Q: The target is the CRISPR-associated protein Cas2 from Bacteroidota: MTIYTISYDLSNPGRDYDSLSNAIKSYGNWWHQSGSVWIIASINTNSASIRDYLKQFIDSNDKLFVAKLHGEWAGYGFTKEEYDWMKSKKW

The starting nanobody, numbered sequentially along its chain, is: QVQLVESGGGLVQAGDSLRLSCAASGRSSSTAFMGWFRQALGKEREFVAVISLVIDATYYTDSVKGRFTISRDNAKNTVYLQMNSLKPEDTAVYYCARLKYFNARTGDWRDGVDYWGQGTQVTVSS

Computed backbone of the complex, before any changes:
Amino acid sequence: MTIYTISYDLSNPGRDYDSLSNAIKSYGNWWHQSGSVWIIASINTNSASIRDYLKQFIDSNDKLFVAKLHGEWAGYGFTKEEYDWMKSKKW
Amino acid sequence: QVQLVESGGGLVQAGDSLRLSCAASGRSSSTAFMGWFRQALGKEREFVAVISLVIDATYYTDSVKGRFTISRDNAKNTVYLQMNSLKPEDTAVYYCARLKYFNARTGDWRDGVDYWGQGTQVTVSS
């Protein structure tokens, strides 16, 4: 099980981005950490595959970044469940 | 518009196996998951197993891990639940469902379900 961070910058704030949110949620193990930042846990994928799938749901002027986390992380202000979820991953 | 038809339920003894099938028909707007849920008498409906139609990842509730296997046949638009080593605690009505999204982290599924099947009874006697 591998952890990815997904962040985006959407250039048209008036647009409906439900399709992007639903596409990220289709990975089935996700945390919408902040407005434009998500963390997902997945198998059988990589950062490029995630980027290529998600870019179908944004405009050519939008920005999308996907990175695999390497095991070291730190957080502040998370709930116990959020910390436990991150700690449960084998890095 | 979408129809989900479950089959394969029945009465069995503890330790037996059953295989449930769910055939999907009709047009779909979007589906990211299909899955199996169950509701025992007097209890709330619970998630059992879900498969992503996008990445083929599978998710199971803890009590069935190692015993149940979800799979699909894309050509037939069908998902299966192979239930091995059945226990009396597995007795429930089993429902097939289609989902737009699912979250294994939180167990959130209710807002993601688009369509439910009618259910098939599974009864496991000791």
């Amino acid at each position: 099980m591998t952890i990815y961070t997904i962040s985006y910058d959407l250039s048209n704030p008036g647009r409906d981005y439900d399709s992007l949110s639903n596409a990220i949620k289709s990975y089935g193990n996700w945390w919408h950490q902040s407005g434009s930042v998500w963390i997902i846990a997945s198998i059988n994928t990589n950062s490029a595959s995630i980027r290529d799938y998600l870019k179908q749901f944004i405009d050519s002027n939008d920005k999308l970044f996907v990175a695999k986390l390497h095991g070291e992380w730190a957080g502040y202000g998370f709930t116990k469940e959020e910390y436990d979820w991150m700690k449960s991953k084998k890095w | 518009q979408v129809q989900l038809v479950e089959s394969g339920g029945g009465l069995v003894q503890a330790g037996d196996s059953l295989r449930l099938s769910c055939a999907a028909s009709g047009r779909s707007s979007s589906t990211a998951f299909m899955g199996w849920f169950r509701q025992a008498l007097g209890k709330e409906r619970e998630f059992v197993a879900v498969i992503s139609l996008v990445i083929d990842a599978t998710y199971y509730t803890d009590s069935v891990k190692g015993r149940f296997t979800i799979s699909r046949d894309n050509a037939k638009n069908t998902v299966y639940l192979q239930m091995n080593s059945l226990k009396p605690e597995d007795t429930a009505v089993y429902y097939c469902a289609r989902l737009k999204y699912f979250n294994a982290r939180t167990g959130d599924w209710r807002d993601g379900v688009d369509y439910w099947g009618q259910g098939t009874q599974v009864t496991v006697s000791s």

A: All structures and rankings here come from computation, and none reflects a measured affinity.

Q: What does F102→Y do in the nanobody's CDR3?

A: Predicted binding is much stronger, making this candidate the current lead. The starting design has no reliable docking position, whereas Y102 hydrogen-bonds through its backbone to W30, on a target strand. That bond doesn't use the new hydroxyl, so it leaves the gain unexplained.

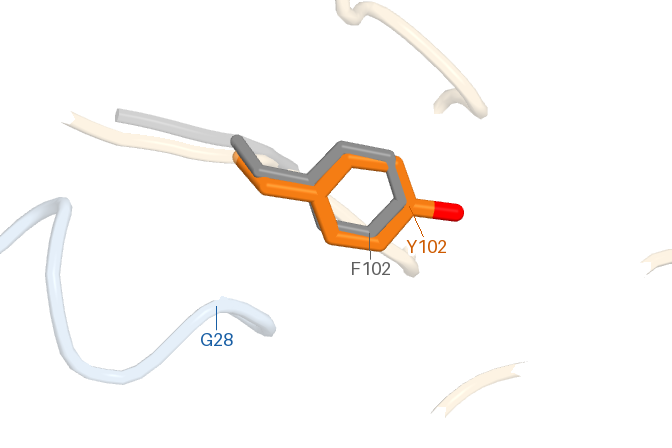
F102→Y near target G28, with the old side chain in gray, the new one in orange and the target in blue. In every panel, a dashed line is a polar contact in that particular model; the text goes by what most predictions agree on, which may be fewer bonds.

Q: What about R105→V, in the same loop?

A: It ranks far lower. R105 forms a salt bridge with target E81, hydrogen-bonds to the target's W30 backbone and lies against W31 and W85. Valine has neither the charge nor the reach for this, which probably explains why the candidate finds no convincing pose.

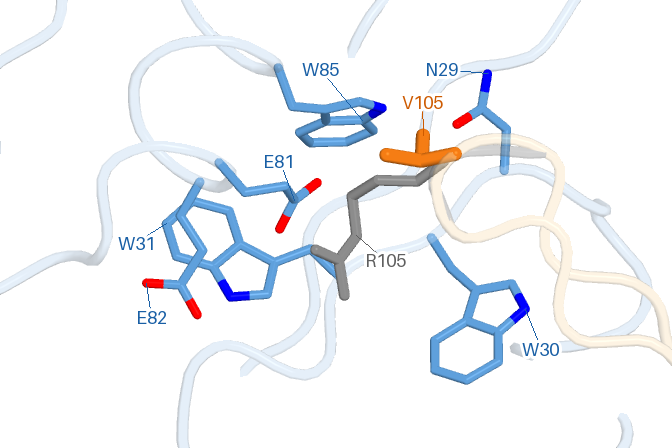
R105→V, overlaid on the lead's pose, near target W30, W31, E81 and W85.

Q: How does S52→T fare in CDR2?

A: It ranks about level and is not kept. Serine grazes target S26, and threonine also brushes Y27 and G28. Binder V54 gains contact with target Y27 and Y53, while binder Y101 leaves target N22, to no net benefit.

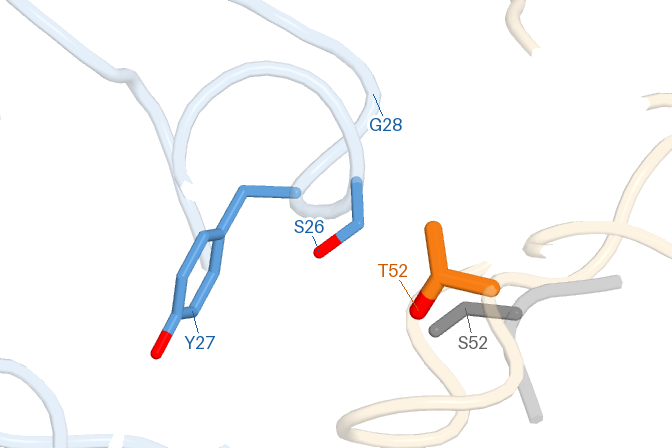
S52→T beside target S26, Y27 and G28.

Q: And F33→N in CDR1?

A: Predicted binding is essentially unchanged, so the lead stays. Phenylalanine rests on target S26 and G28, while asparagine hydrogen-bonds to S26. The pose shifts, gaining some contacts but losing others, including binder Y102's backbone bond. The ring appears dispensable.

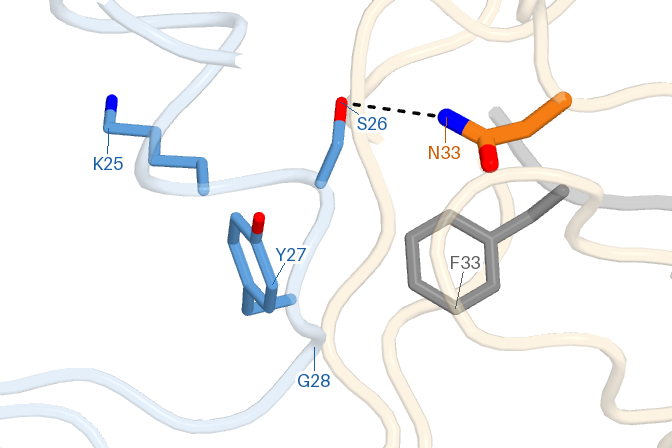
F33→N beside target S26 and G28.

Q: What happens with N103→R in CDR3?

A: The candidate comes out far behind in the prediction, with no dependable pose. N103 sits against target W30 and hydrogen-bonds to its backbone. A short amide suits such close pairing, and arginine is probably too long for it.

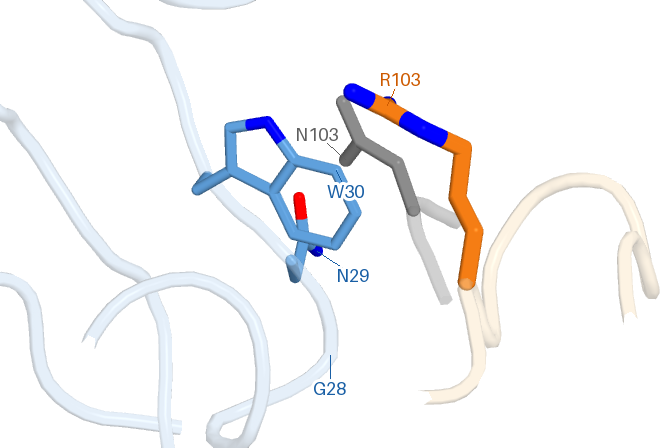
N103→R near target G28, N29 and W30.

Q: What comes of F33→K + Y102→S?

A: Predicted binding is much weaker, and the docking becomes uncertain. The pair puts a charge where F33 meets target S26 and G28, and removes the ring from the binder residue whose backbone bonds to target W30. Either could be responsible.

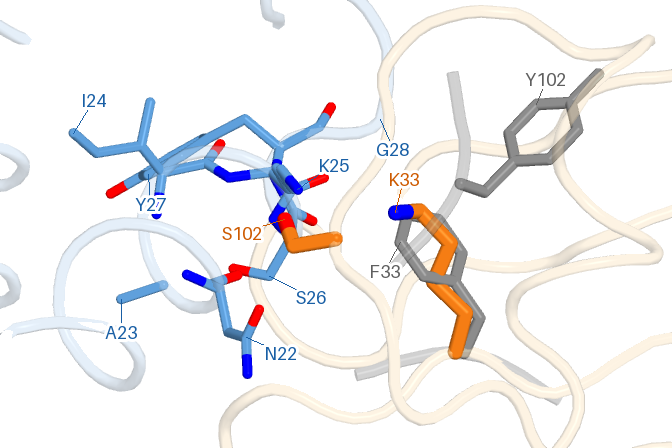
F33→K + Y102→S, overlaid on the lead's pose, near target K25, S26, Y27 and G28.

Q: How does I55→V do in CDR2?

A: It ranks higher and becomes the current lead. Both residues lean on target Y27 and hydrogen-bonds from their backbone reach target N44. Valine's smaller size may fit more comfortably, but the unchanged contacts don't establish that.

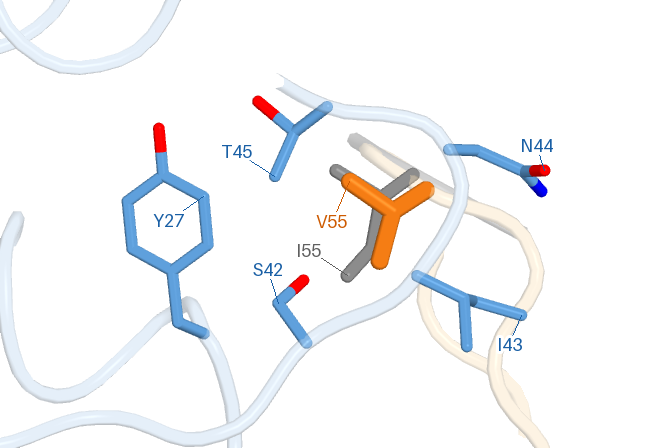
I55→V near target Y27, I43 and N44.

Q: What about A32→T + Y59→F?

A: The pair ranks lower. In CDR1, T32 only skims target S26, which alanine rests against. In CDR2, residue 59 loses its hydroxyl and moves from target M1 to G28 and N29. Binder S52 gains a hydrogen bond, but V55's bond to target N44 and A57's contact with target I43 disappear. Those losses may matter, though neither mutation can be singled out.

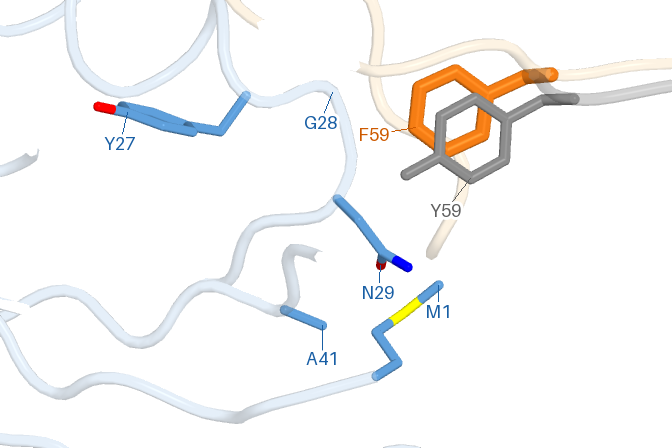
Y59→F near target M1, G28 and N29.

Q: And F33→V + S52→T?

A: This candidate comes out far ahead in the prediction and takes over as the current lead. V33 keeps contact with target S26 but gives up G28, while T52 lightly touches S26 through G28. Binder T31 now meets target Y53, and binder V54 meets Y27 and Y53.

Removing the bulky ring may let these loops settle against the target's helices. S52→T alone is neutral on an earlier lead, but F33→V is never isolated, so the credit belongs to the pair.

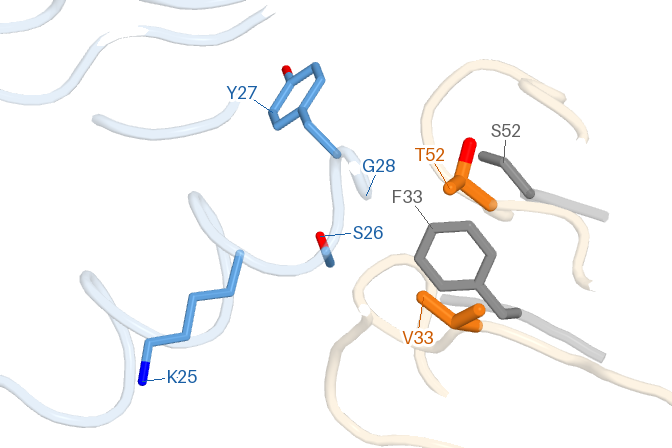
F33→V + S52→T beside target S26, Y27 and G28.

Q: What does Y102→D + R105→F do?

A: It ranks far lower and has no trustworthy pose. Aspartate replaces a ring that now lies on target G28. Phenylalanine could in principle pack with the target's tryptophans, but cannot supply arginine's salt bridge or side-chain hydrogen bond. That fits the R105→V result, although D102 may also contribute.

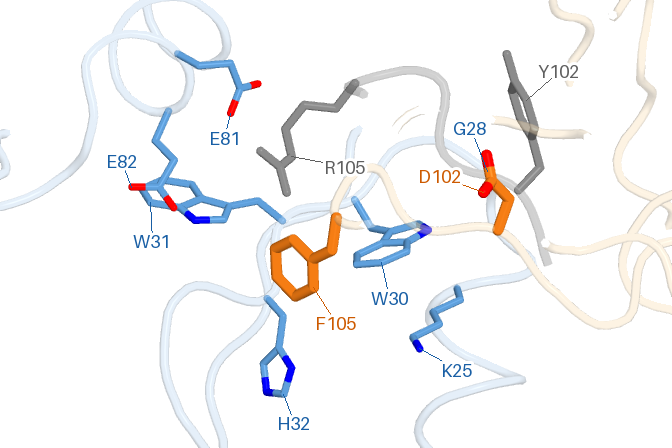
Y102→D + R105→F, overlaid on the lead's pose, near target G28, W30, W31 and E81.

Q: How about V55→P + Y101→F?

A: Predicted binding is far weaker. P55 touches target Y27, N44 and T45, but the backbone bond to N44 is gone. In CDR3, F101 retains tyrosine's contacts with target N22 and K25. Proline, with its rigid ring and no backbone NH, is a plausible cause, though the missing hydroxyl could matter too.

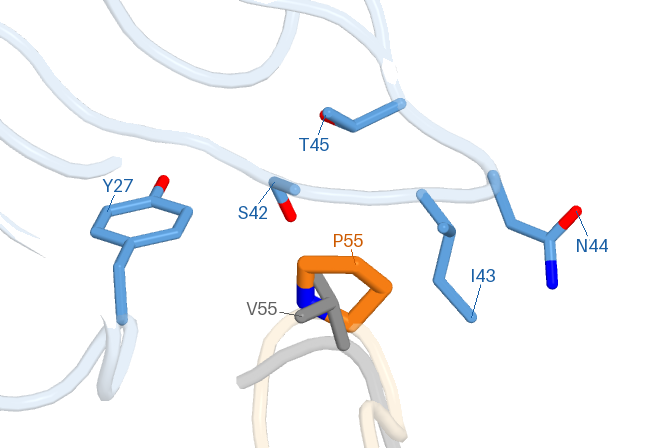
V55→P near target Y27, N44 and T45.

Q: What happens with Y101→I?

A: It comes out behind in the prediction. Tyrosine lies against N22 and K25 on a target helix, whereas isoleucine only brushes K25 and W30. Other contacts rearrange, with binder T31 leaving target Y53 and binder V33 leaving target S26. A broad ring seems to cover this surface better than a branched chain.

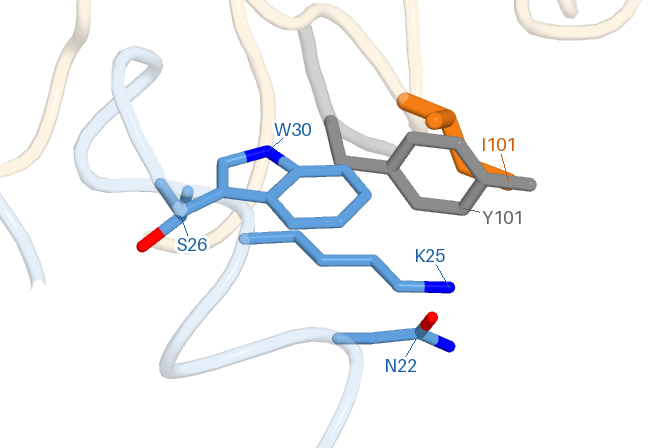
Y101→I near target N22, K25 and W30.

Q: And Y59→S?

A: The candidate ranks lower. Tyrosine reaches target M1 and G28, while serine makes no lasting contact. A hydroxyl on so short a side chain apparently cannot replace the ring's reach.

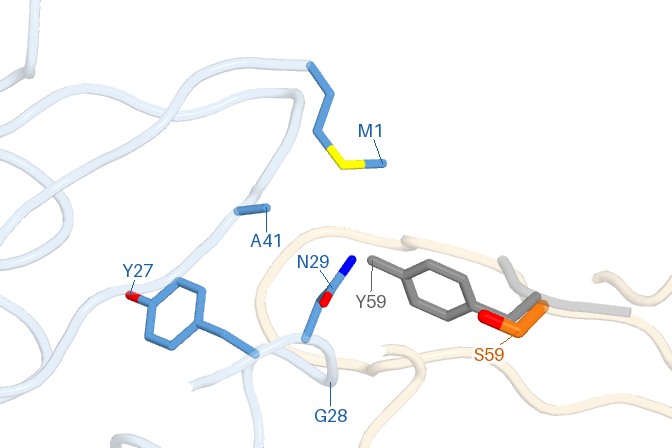
Y59→S near target M1 and G28.

Q: What does D56→G change in CDR2?

A: The ranking hardly moves, and the lead keeps its aspartate. D56 grazes I43 and N44 in a target loop, and glycine grazes only I43. This side chain seems to contribute little.

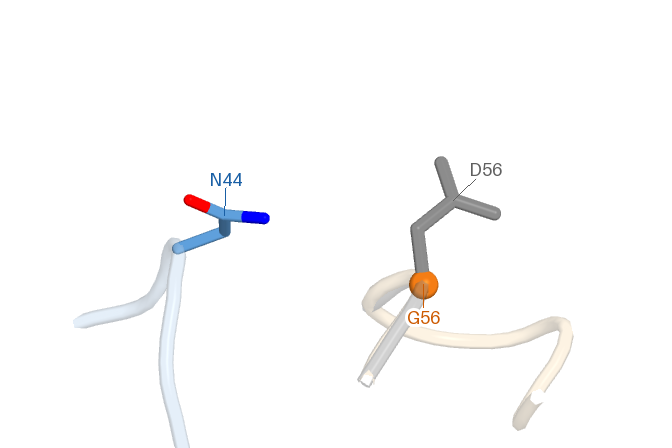
D56→G beside target N44.

Q: How does V54→W fare?

A: Predicted binding is weaker. Tryptophan touches the same target residues as valine, Y27 and Y53. Its bulk may be awkward beside those rings, but the contacts alone don't show why.

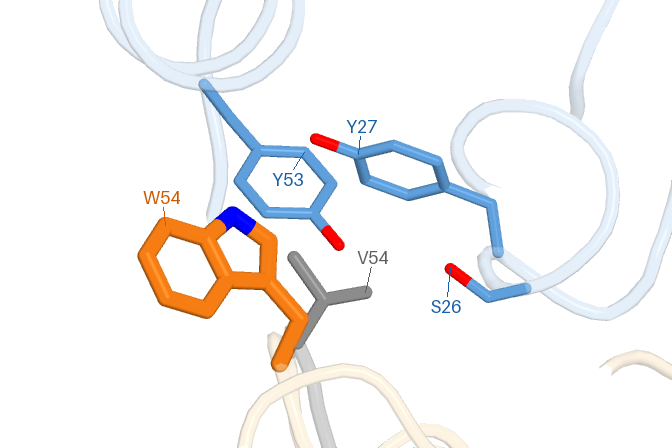
V54→W near target S26, Y27 and Y53.

Q: What about K100→Y in CDR3?

A: It falls far behind in the prediction, with no reliable placement. K100 only skirts target N22 and S26, so its contacts hardly account for the drop. A rigid ring might crowd the interface or reshape the loop.

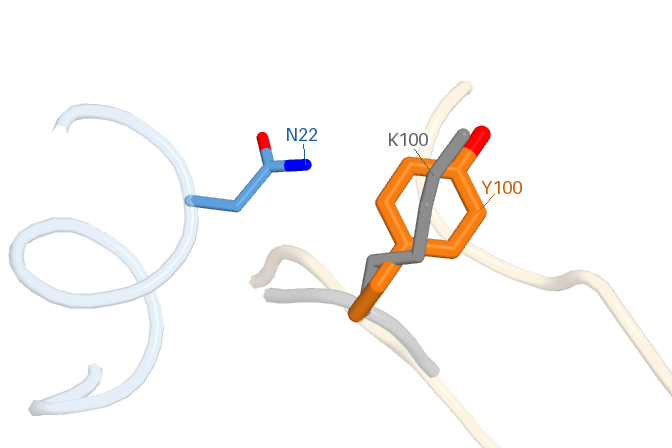
K100→Y, overlaid on the lead's pose, near target N22.

Q: And S30→V in CDR1?

A: It ranks about the same and is not adopted. Serine has no consistent target contact, and valine just reaches target Y53, suggesting a position at the interface's edge.

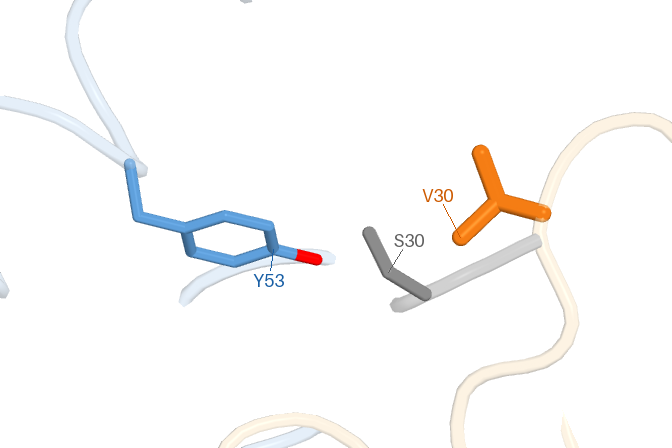
S30→V near target Y53, with the earlier binder overlaid on the new pose.

Q: Which design ranks highest overall?

A: The one carrying F33→V + S52→T + I55→V + F102→Y. It ranks far above the start and has a confidently predicted interface: QVQLVESGGGLVQAGDSLRLSCAASGRSSSTAVMGWFRQALGKEREFVAVITLVVDATYYTDSVKGRFTISRDNAKNTVYLQMNSLKPEDTAVYYCARLKYYNARTGDWRDGVDYWGQGTQVTVSS

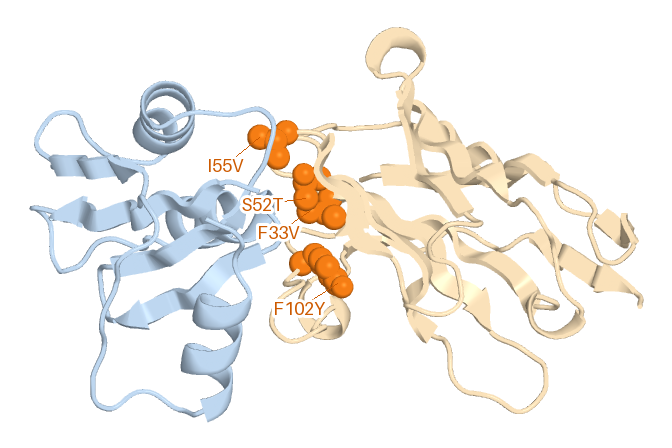
The final complex, with the target pale blue, the binder pale orange and side chains that differ from the start as orange spheres.

Q: What does this target want from a binder?

A: The predictions favor a CDR3 that hydrogen-bonds along the target's G28–W30 stretch, using the backbones of Y102 and A104 and the side chains of N103 and R105. They favor tyrosine at binder 102, a short amide at 103, and arginine at 105 to pair with target E81 beside W31 and W85. Tyrosines at binder 101 and 59 cover target N22/K25 and M1/G28, respectively.

In CDR1 and CDR2, compact side chains are favored: V33, together with T52, near target S26, and V54 and V55 against target Y27. Binder T31 and V54 also meet target Y53, while A57 and V55's backbone hold the target's I43–N44 loop.

Binder positions 30 and 56 look tolerant. The predictions argue against tryptophan at 54, tyrosine at 100, arginine at 103, smaller non-aromatic residues at 59 or 101, and hydrophobic replacements for R105. Proline at 55 is also suspect, though it appears only alongside another mutation.